Nanobody design against low molecular weight protein arginine phosphatase

The target is a low molecular weight protein arginine phosphatase from Oscillospiraceae.

Target sequence: MNHILVICSGNICRSPMAEGIIKKIISDFSIPDTMVSSAGLSAYDGEPASEYAIEALEEIGIDIKSHRSRRVMKQDLDEADCIYVMTEQHKNVIIDAVPETENKIVVMEIADPFGQSLAKYRLCCAQMVDYFKKELAVDSL

Starting nanobody, numbered sequentially along the chain: EVQLVESGGGLVQTGDSLRLSCAASGSDFSYAVMAWFRQAPGKQRELVARVDHRGATQYADFAKVRFTISRDTAKQTVYLQMSSLRPEDTAVYYCAVAQDMDQYWGQGTQVTVSS

In silico complex, binder last:
């Protein structure tokens, strides 16, 4: 089983969106033996994804209403085969806490849409769709 | 040692205002997400508002019009200005700070709104 972990700060915007997008790609392309989860470095537990994150994904047929936020735990980092983070700062926090994870971490460079317009969430969504189609599928367009 | 010290709670009447404060110490919280949660008797703890290090905010639906969260980064202090208080706002209000894979919680301050 290939375990993909996506990490952002709050686990209510970028990483729940990425989780939903990856799940859809796995399903659409019948990618075997792969699971995805998300967590946050500065998250509170049990919160739903933000309204704009839910709306942006709903517009492309992805439902994340059941998402509940959680903080990232050392066990999540240990169990992951690949860890996607949004910024270099996210990577540095993880490496400072668990140095042995460095080789698993990929930085996506996705700006934080939190507190901004629905248009910013749609842009974030489009960036992630493009990124993960390339990352998980060998489909060159 | 991380400490979160809440203040500003009390007994007030319907229509009154209160300002809650929470001072965080024991670490550098410049990049933290600071928040207020509340828990009424017999209910689950719920988010009231949060503010990130850039000053971006999120409010619960019940709080969007009547409450304002703010922070003073230099003092590591988060505030909740509550206006037009109602009996249903009666709860213990908790300060919270989340940063670098950690969460910290204050002891709670009681807010009681009488008819």
């Amino acid at each position: 089983m290939n375990h993909i972990l996506v990490i952002c700060s709050g686990n209510i915007c970028r990483s729940p969106m990425a989780e939903g997008i990856i799940k859809k790609i796995i399903s659409d392309f019948s990618i075997p033996d792969t699971m995805v989860s998300s967590a946050g470095l500065s998250a509170y537990d049990g919160e739903p994804a933000s309204e704009y994150a839910i709306e942006a994904l709903e517009e492309i047929g992805i439902d994340i209403k059941s998402h509940r936020s959680r903080r990232v735990m050392k066990q999540d980092l240990d169990e992951a085969d690949c860890i996607y983070v949004m910024t270099e700062q996210h990577k540095n926090v993880i490496i400072d806490a668990v140095p042995e994870t460095e080789n698993k971490i990929v930085v996506m460079e996705i700006a934080d849409p939190f507190g901004q317009s629905l248009a910013k969430y749609r842009l974030c969504c489009a960036q992630m769709v493009d990124y993960f189609k390339k990352e998980l599928a060998v489909d060159s367009l | 040692e991380v400490q979160l010290v809440e203040s500003g709670g009390g007994l007030v009447q319907t229509g009154d205002s209160l300002r809650l404060s929470c001072a965080a110490s024991g670490s550098d919280f410049s990049y933290a997400v600071m928040a207020w949660f509340r828990q009424a008797p017999g209910k689950q703890r719920e988010l009231v508002a949060r503010v990130d290090h850039r000053g971006a905010t999120q409010y619960a639906d019940f709080a969007k019009v009547r409450f304002t969260i703010s922070r003073d980064t230099a003092k590591q202090t988060v505030y909740l200005q509550m206006s037009s208080l109602r009996p249903e706002d009666t709860a213990v209000y908790y300060c919270a700070v989340a940063q670098d894979m950690d969460q910290y919680w204050g002891q709670g301050t009681q807010v009681t709104v009488s008819s």

All structures and effects on binding described here are computed, not measured.

Trial 1 is D52N+R54Q, in the binder's CDR2. Asp52 rests on target Phe114 near the like-charged Asp112, while binder Arg54 forms a salt bridge with Asp112 and hydrogen-bonds to the Phe114 backbone. The change seems to hurt predicted binding, so the starting design remains the current lead. Asn52 keeps its packing and binder Arg50 pairs with target Glu47, but Gln54 has no lasting contact. The new pairing may not repay what is lost.

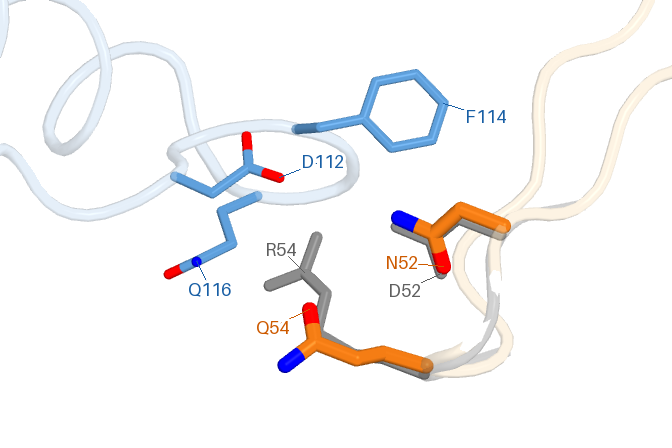
D52N+R54Q near target Asp112 and Phe114, with old side chains gray, new ones orange and target residues blue. In every panel, a dashed line is a polar contact in that particular model; only those that persist from model to model count as bonds in the text.

Trial 2, A35I+D52V, replaces an alanine against target Tyr44 and the aspartate against target Phe114. The pair strongly disfavors binding in the model. No reliable complex emerges; one possibility is that isoleucine crowds the tyrosine.

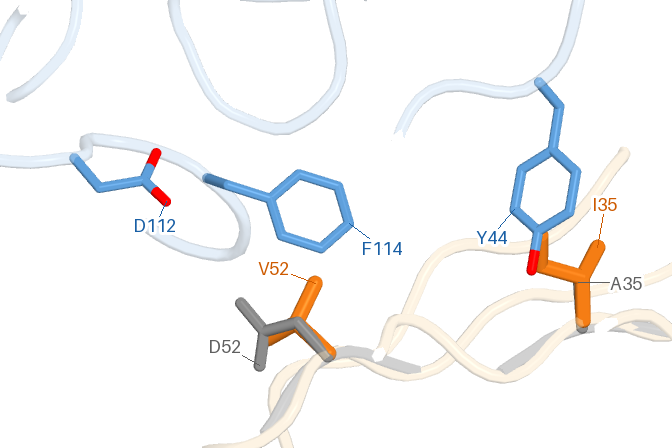
A35I+D52V overlaid on the earlier pose, with target Tyr44, Asp112 and Phe114.

Trial 3 is R50M+D52P. Both original residues touch target Phe114, and the arginine also reaches target Ile12. Relative to the current lead, this is predicted to be a far poorer binder. Its placement is uncertain, perhaps because proline distorts CDR2 or the arginine's charge is missed.

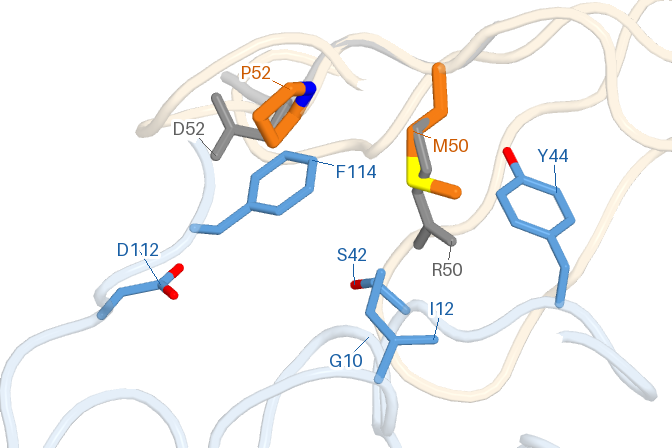
R50M+D52P overlaid on the earlier pose, with target Ile12, Asp112 and Phe114.

Trial 4 is V33N+M34P+M101I. Binder Val33 lies against target Ser42 and Tyr44, Met34 grazes that tyrosine, and Met101 nestles among target Leu41, Val72 and Leu77. As a result, much predicted affinity is lost. The variant finds no dependable position, and polar asparagine, rigid proline or branched isoleucine could each disturb the fit.

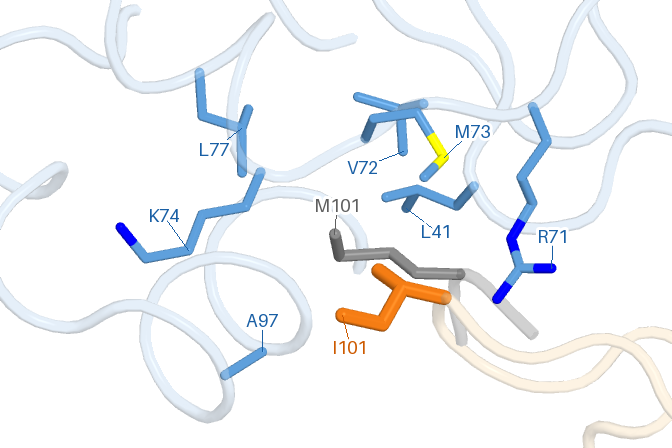
M101I with target Leu41, Val72 and Leu77.

Trial 5, V33I+R50L+T57D, alters the valine on target Ser42 and Tyr44, the arginine on target Ile12 and Phe114, and a threonine that brushes target Phe114 and Gly115. Modelled binding gets much worse. Without a trustworthy structure the cause stays open, though a more negative CDR2 may sit poorly near the target's acidic residues.

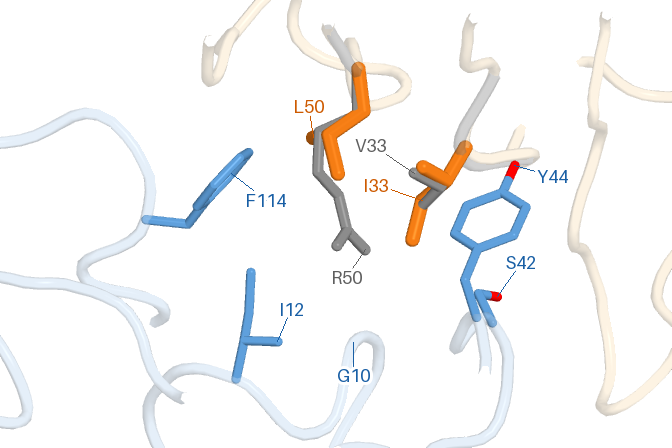
V33I+R50L overlaid on the earlier pose, with target Ile12, Tyr44 and Phe114.

Trial 6 is M34R+A56G+D100E. Binder Met34 skims target Tyr44, Ala56 meets target Phe114, and Asp100 touches target Val93 while pairing backbones with target Leu41. The change seems to hurt predicted binding badly. The complex is unresolved. Position 34 usually points into a nanobody's core, so a charge there might unsettle CDR1.

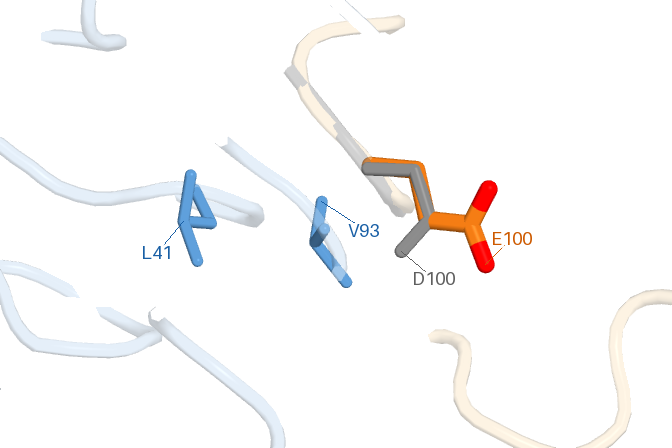
D100E with target Leu41 and Val93.

Trial 7, V33L+R54I, replaces the valine on target Ser42 and Tyr44 and the arginine paired with target Asp112. Together they are predicted to disfavor binding heavily. No convincing arrangement is found; leucine may have the wrong shape beside the tyrosine, but its effect cannot be separated from its partner's.

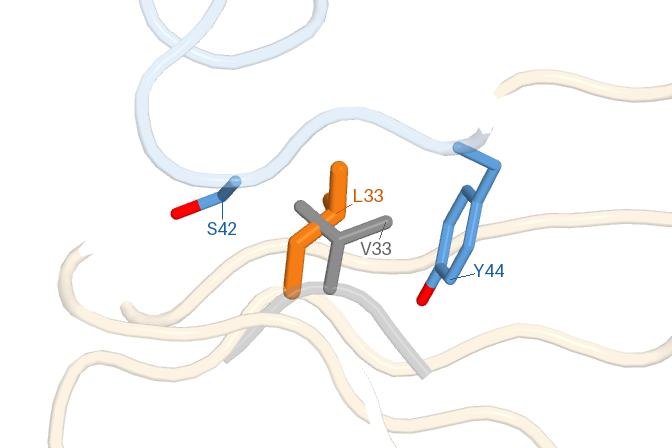
V33L with target Ser42 and Tyr44.

Trial 8, D52I+A56I, changes two residues that lean on target Phe114. The result is expected to be a much poorer binder than the current lead. It cannot be placed reliably, possibly because two branched side chains crowd the ring.

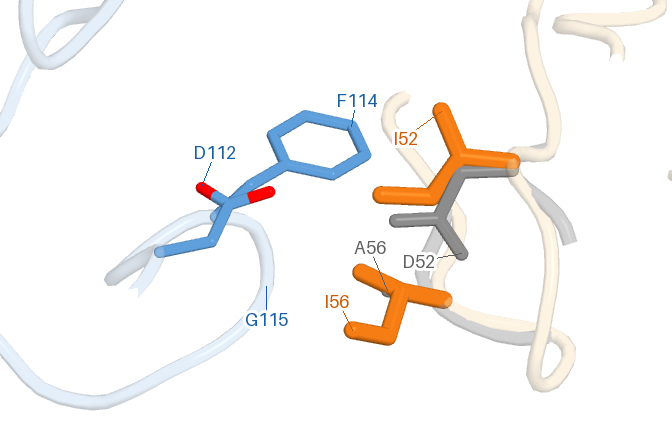
D52I+A56I overlaid on the earlier pose, with target Asp112, Phe114 and Gly115.

Trial 9 is A98G+D100G+M101Y, in CDR3. Binder Ala98 contacts target Ser42 and Tyr44, Asp100 and Met101 both bond to the backbone of target Leu41, and the methionine reaches target Val72 and Leu77. A great deal of computed affinity is lost. The docking is uncertain; the glycines may loosen the loop, and tyrosine may be too bulky for the methionine's site.

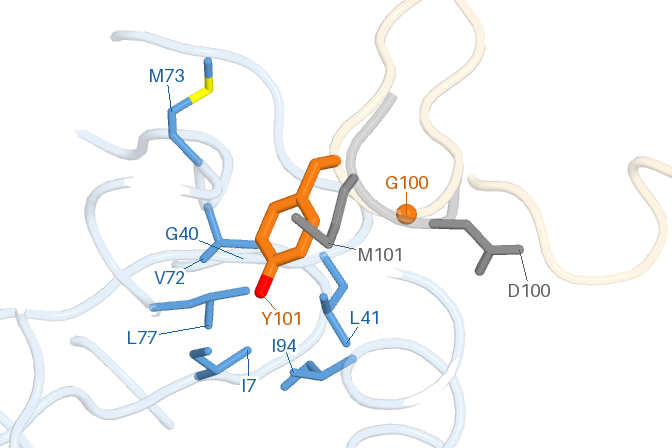
D100G+M101Y overlaid on the earlier pose, with target Leu41, Val72 and Leu77.

Trial 10, R54Q+A56R, replaces the arginine bridging to target Asp112 and the alanine on target Phe114. Here predicted binding gets worse. Binder Arg56 takes over the salt bridge and touches the ring, but Gln54 disengages and Asp52 loses its packing. Relocating the charge apparently fails to reproduce the original fit.

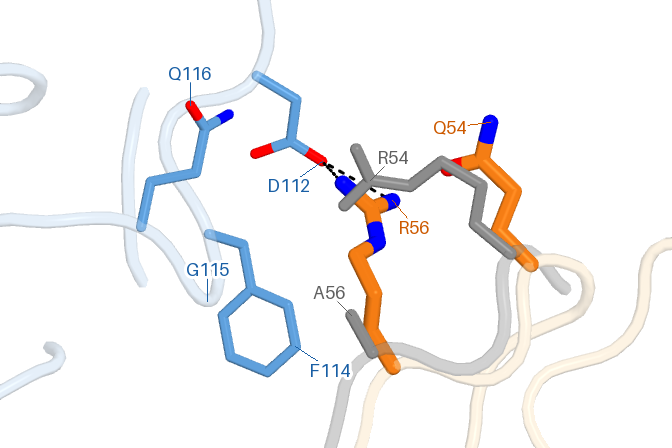
R54Q+A56R with target Asp112 and Phe114.

Trial 11, A56L+A98S, replaces one alanine on target Phe114 and another on target Ser42 and Tyr44. The change seems to do essentially nothing to predicted binding and is not kept. Binder Ser98 adds a hydrogen bond to the Ser42 backbone, and Asp100 and Met101 gain backbone bonds with target Ser42 and Arg71, respectively. Leu56 stays on the ring, but binder Asp52 leaves it and Val33 slips off target Ser42. Gains and losses may cancel.

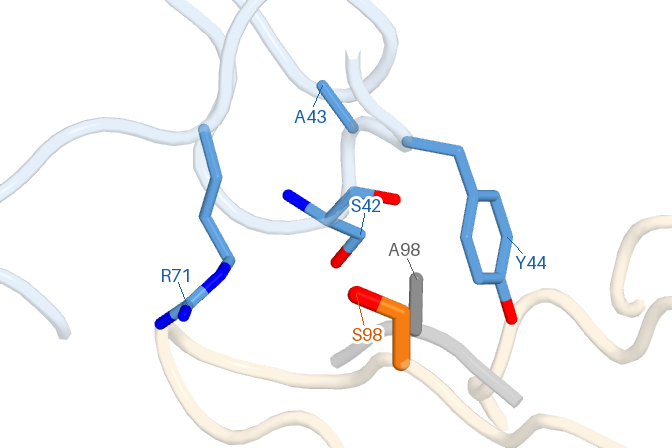
A98S with target Ser42, Tyr44 and Arg71.

Trial 12, A56L+T57Y, changes the alanine on target Phe114 and the threonine grazing target Phe114 and Gly115. This pair disfavors binding in the model. Leu56 keeps the ring contact, Tyr57 only brushes it, and binder Val33 and Asp52 lose the same packing as in trial 11. This time there seem to be no CDR3 gains to compensate.

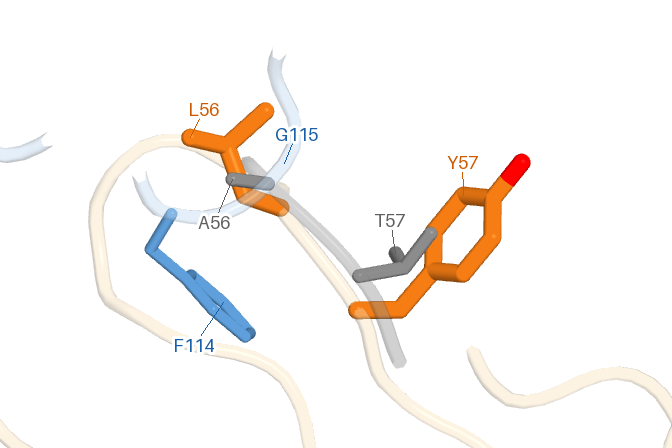
A56L+T57Y with target Phe114 and Gly115.

Trial 13 is Q58R+A98S. Binder Gln58 lies on target Phe114, and Ala98 on target Ser42 and Tyr44. The pair makes a better predicted binder, which becomes the current lead. Arg58 touches target Ile12, bonds to the backbone of target Pro48 and Ala49, and joins binder Arg50 in forming salt bridges with target Glu47. The CDR3 hydrogen bonds of trial 11 return. These additions plausibly outweigh binder Val33 leaving target Ser42 and Arg54 losing its backbone bond, though neither substitution is tested alone.

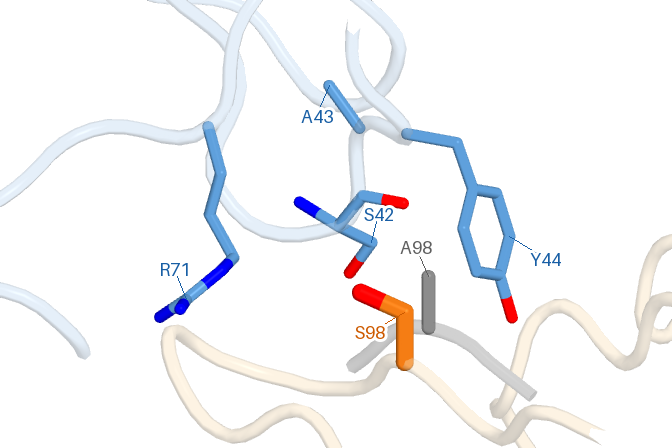
A98S with target Ser42, Ala43, Tyr44 and Arg71.

Trial 14 is A56E+M101P. Binder Ala56 touches target Phe114, while Met101 lies among target Leu41, Val72, Leu77, Ile94 and Ala97 and pairs backbones with Leu41. The change seems to hurt severely in the prediction. No credible complex results. Proline lacks both a backbone NH and methionine's reach, and glutamate may be repelled by target Asp112.

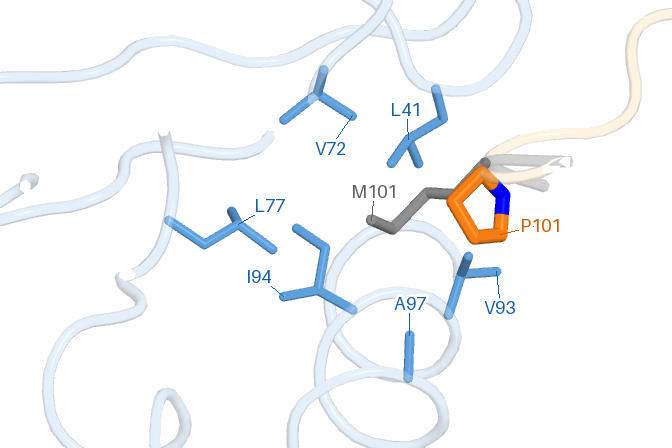
M101P overlaid on the earlier pose, with target Leu41, Val72, Leu77 and Ile94.

Trial 15 is R54N+T57A+R58Q. Binder Arg54 pairs with target Asp112, Thr57 has no stable contact, and Arg58 engages target Ile12, Glu47, Pro48 and Ala49. The combination is predicted to favor binding and becomes the current lead. Asn54 gives up the salt bridge and Ala57 grazes target Phe114. The restored Gln58 touches target Ile12 and Phe114 and hydrogen-bonds to Glu47 and the Pro48 backbone. Binder Val33 and Arg50 regain target Ser42 and Ile12, respectively. Better seating may outweigh the lost salt bridges, but the contacts do not clearly explain the gain.

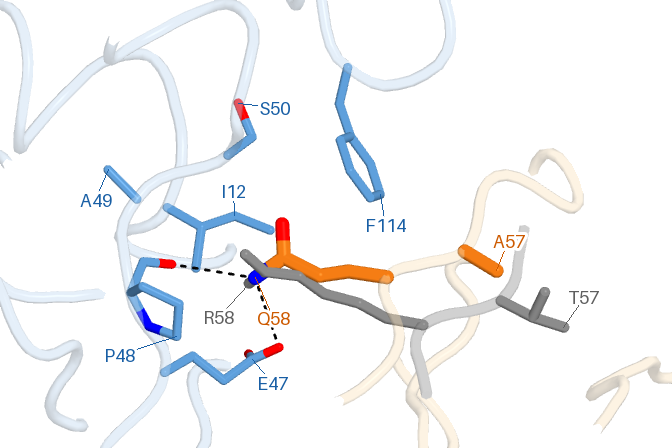
T57A+R58Q with target Ile12, Glu47, Pro48 and Phe114.

Trial 16 is A35T+Q99S+Q103H. Binder Ala35 meets target Tyr44, Gln99 skims target Leu41 and Ser42, and Gln103 touches target Tyr44 and Arg71 while bonding to the Ala43 backbone. As a result, predicted affinity drops sharply. The binding geometry is unclear; threonine or histidine might disrupt the close fit around the tyrosine.

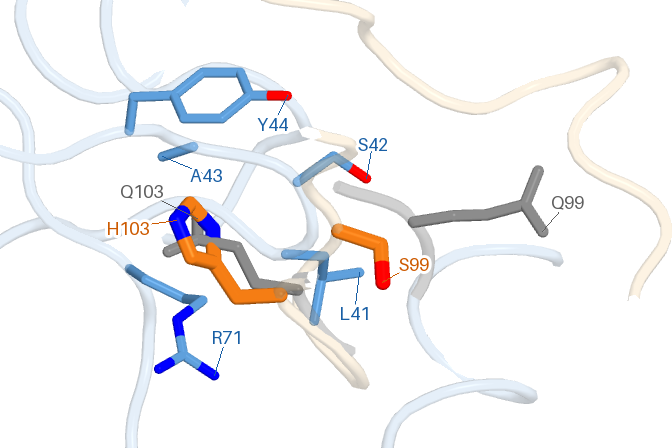
Q99S+Q103H overlaid on the earlier pose, with target Ala43, Tyr44 and Arg71.

Trial 17, V33I+D102N, changes the valine on target Ser42 and Tyr44 and an aspartate with no persistent target contact. Modelled binding gets better, and both substitutions are kept. Ile33 preserves the valine's contacts, Asn102 stays clear of the target, and binder Gln58 leaves target Phe114. The contacts offer no clear explanation, though snugger packing or less negative charge could help. The result suggests that V33I alone does not account for trial 5.

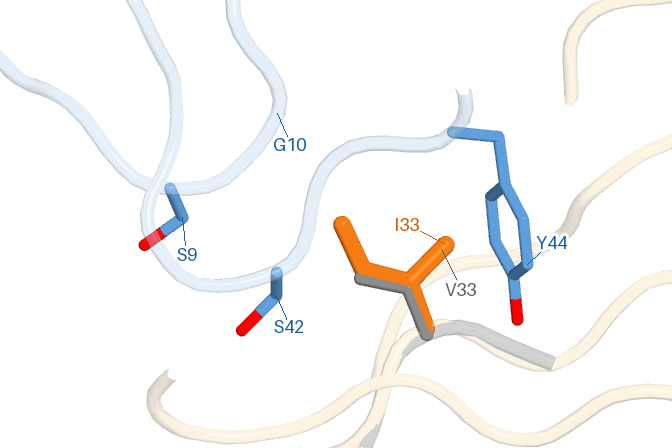
V33I with target Ser9, Gly10, Ser42 and Tyr44.

This is the best design overall, carrying V33I+R54N+T57A+A98S+D102N. Its interface is modelled with confidence, and it is predicted to bind far better than the start.

Final sequence: EVQLVESGGGLVQTGDSLRLSCAASGSDFSYAIMAWFRQAPGKQRELVARVDHNGAAQYADFAKVRFTISRDTAKQTVYLQMSSLRPEDTAVYYCAVSQDMNQYWGQGTQVTVSS

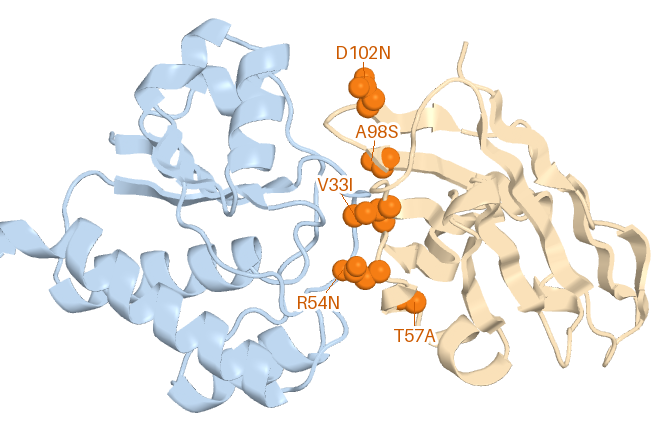
The final complex, with the target pale blue, the binder pale orange and side chains that differ from the start as orange spheres.

The predictions favor a binder that encloses target Tyr44, using a beta-branched hydrophobic residue at 33, small alanines at 35 and 96, aromatic Phe37, and Ser98 and Gln103 to hydrogen-bond to the neighboring target backbone. They also favor a flexible hydrophobic Met101 among target Leu41, Val72 and Leu77, with its backbone free to bond. Elsewhere, binder Arg50 and Gln58 supply packing on target Ile12 and polar partners for target Glu47, Asp52 and Ala56 rest on target Phe114, and Lys64 pairs with target Glu51. A salt bridge to target Asp112 appears dispensable.

The predictions argue against prolines or glycines at the loop positions tried, larger residues at binder position 35, hydrophobic replacements for Arg50 or Asp52, and replacing Met34 or Met101. Every trial combines substitutions, so these cautions are inferred from combinations and are not established for single residues.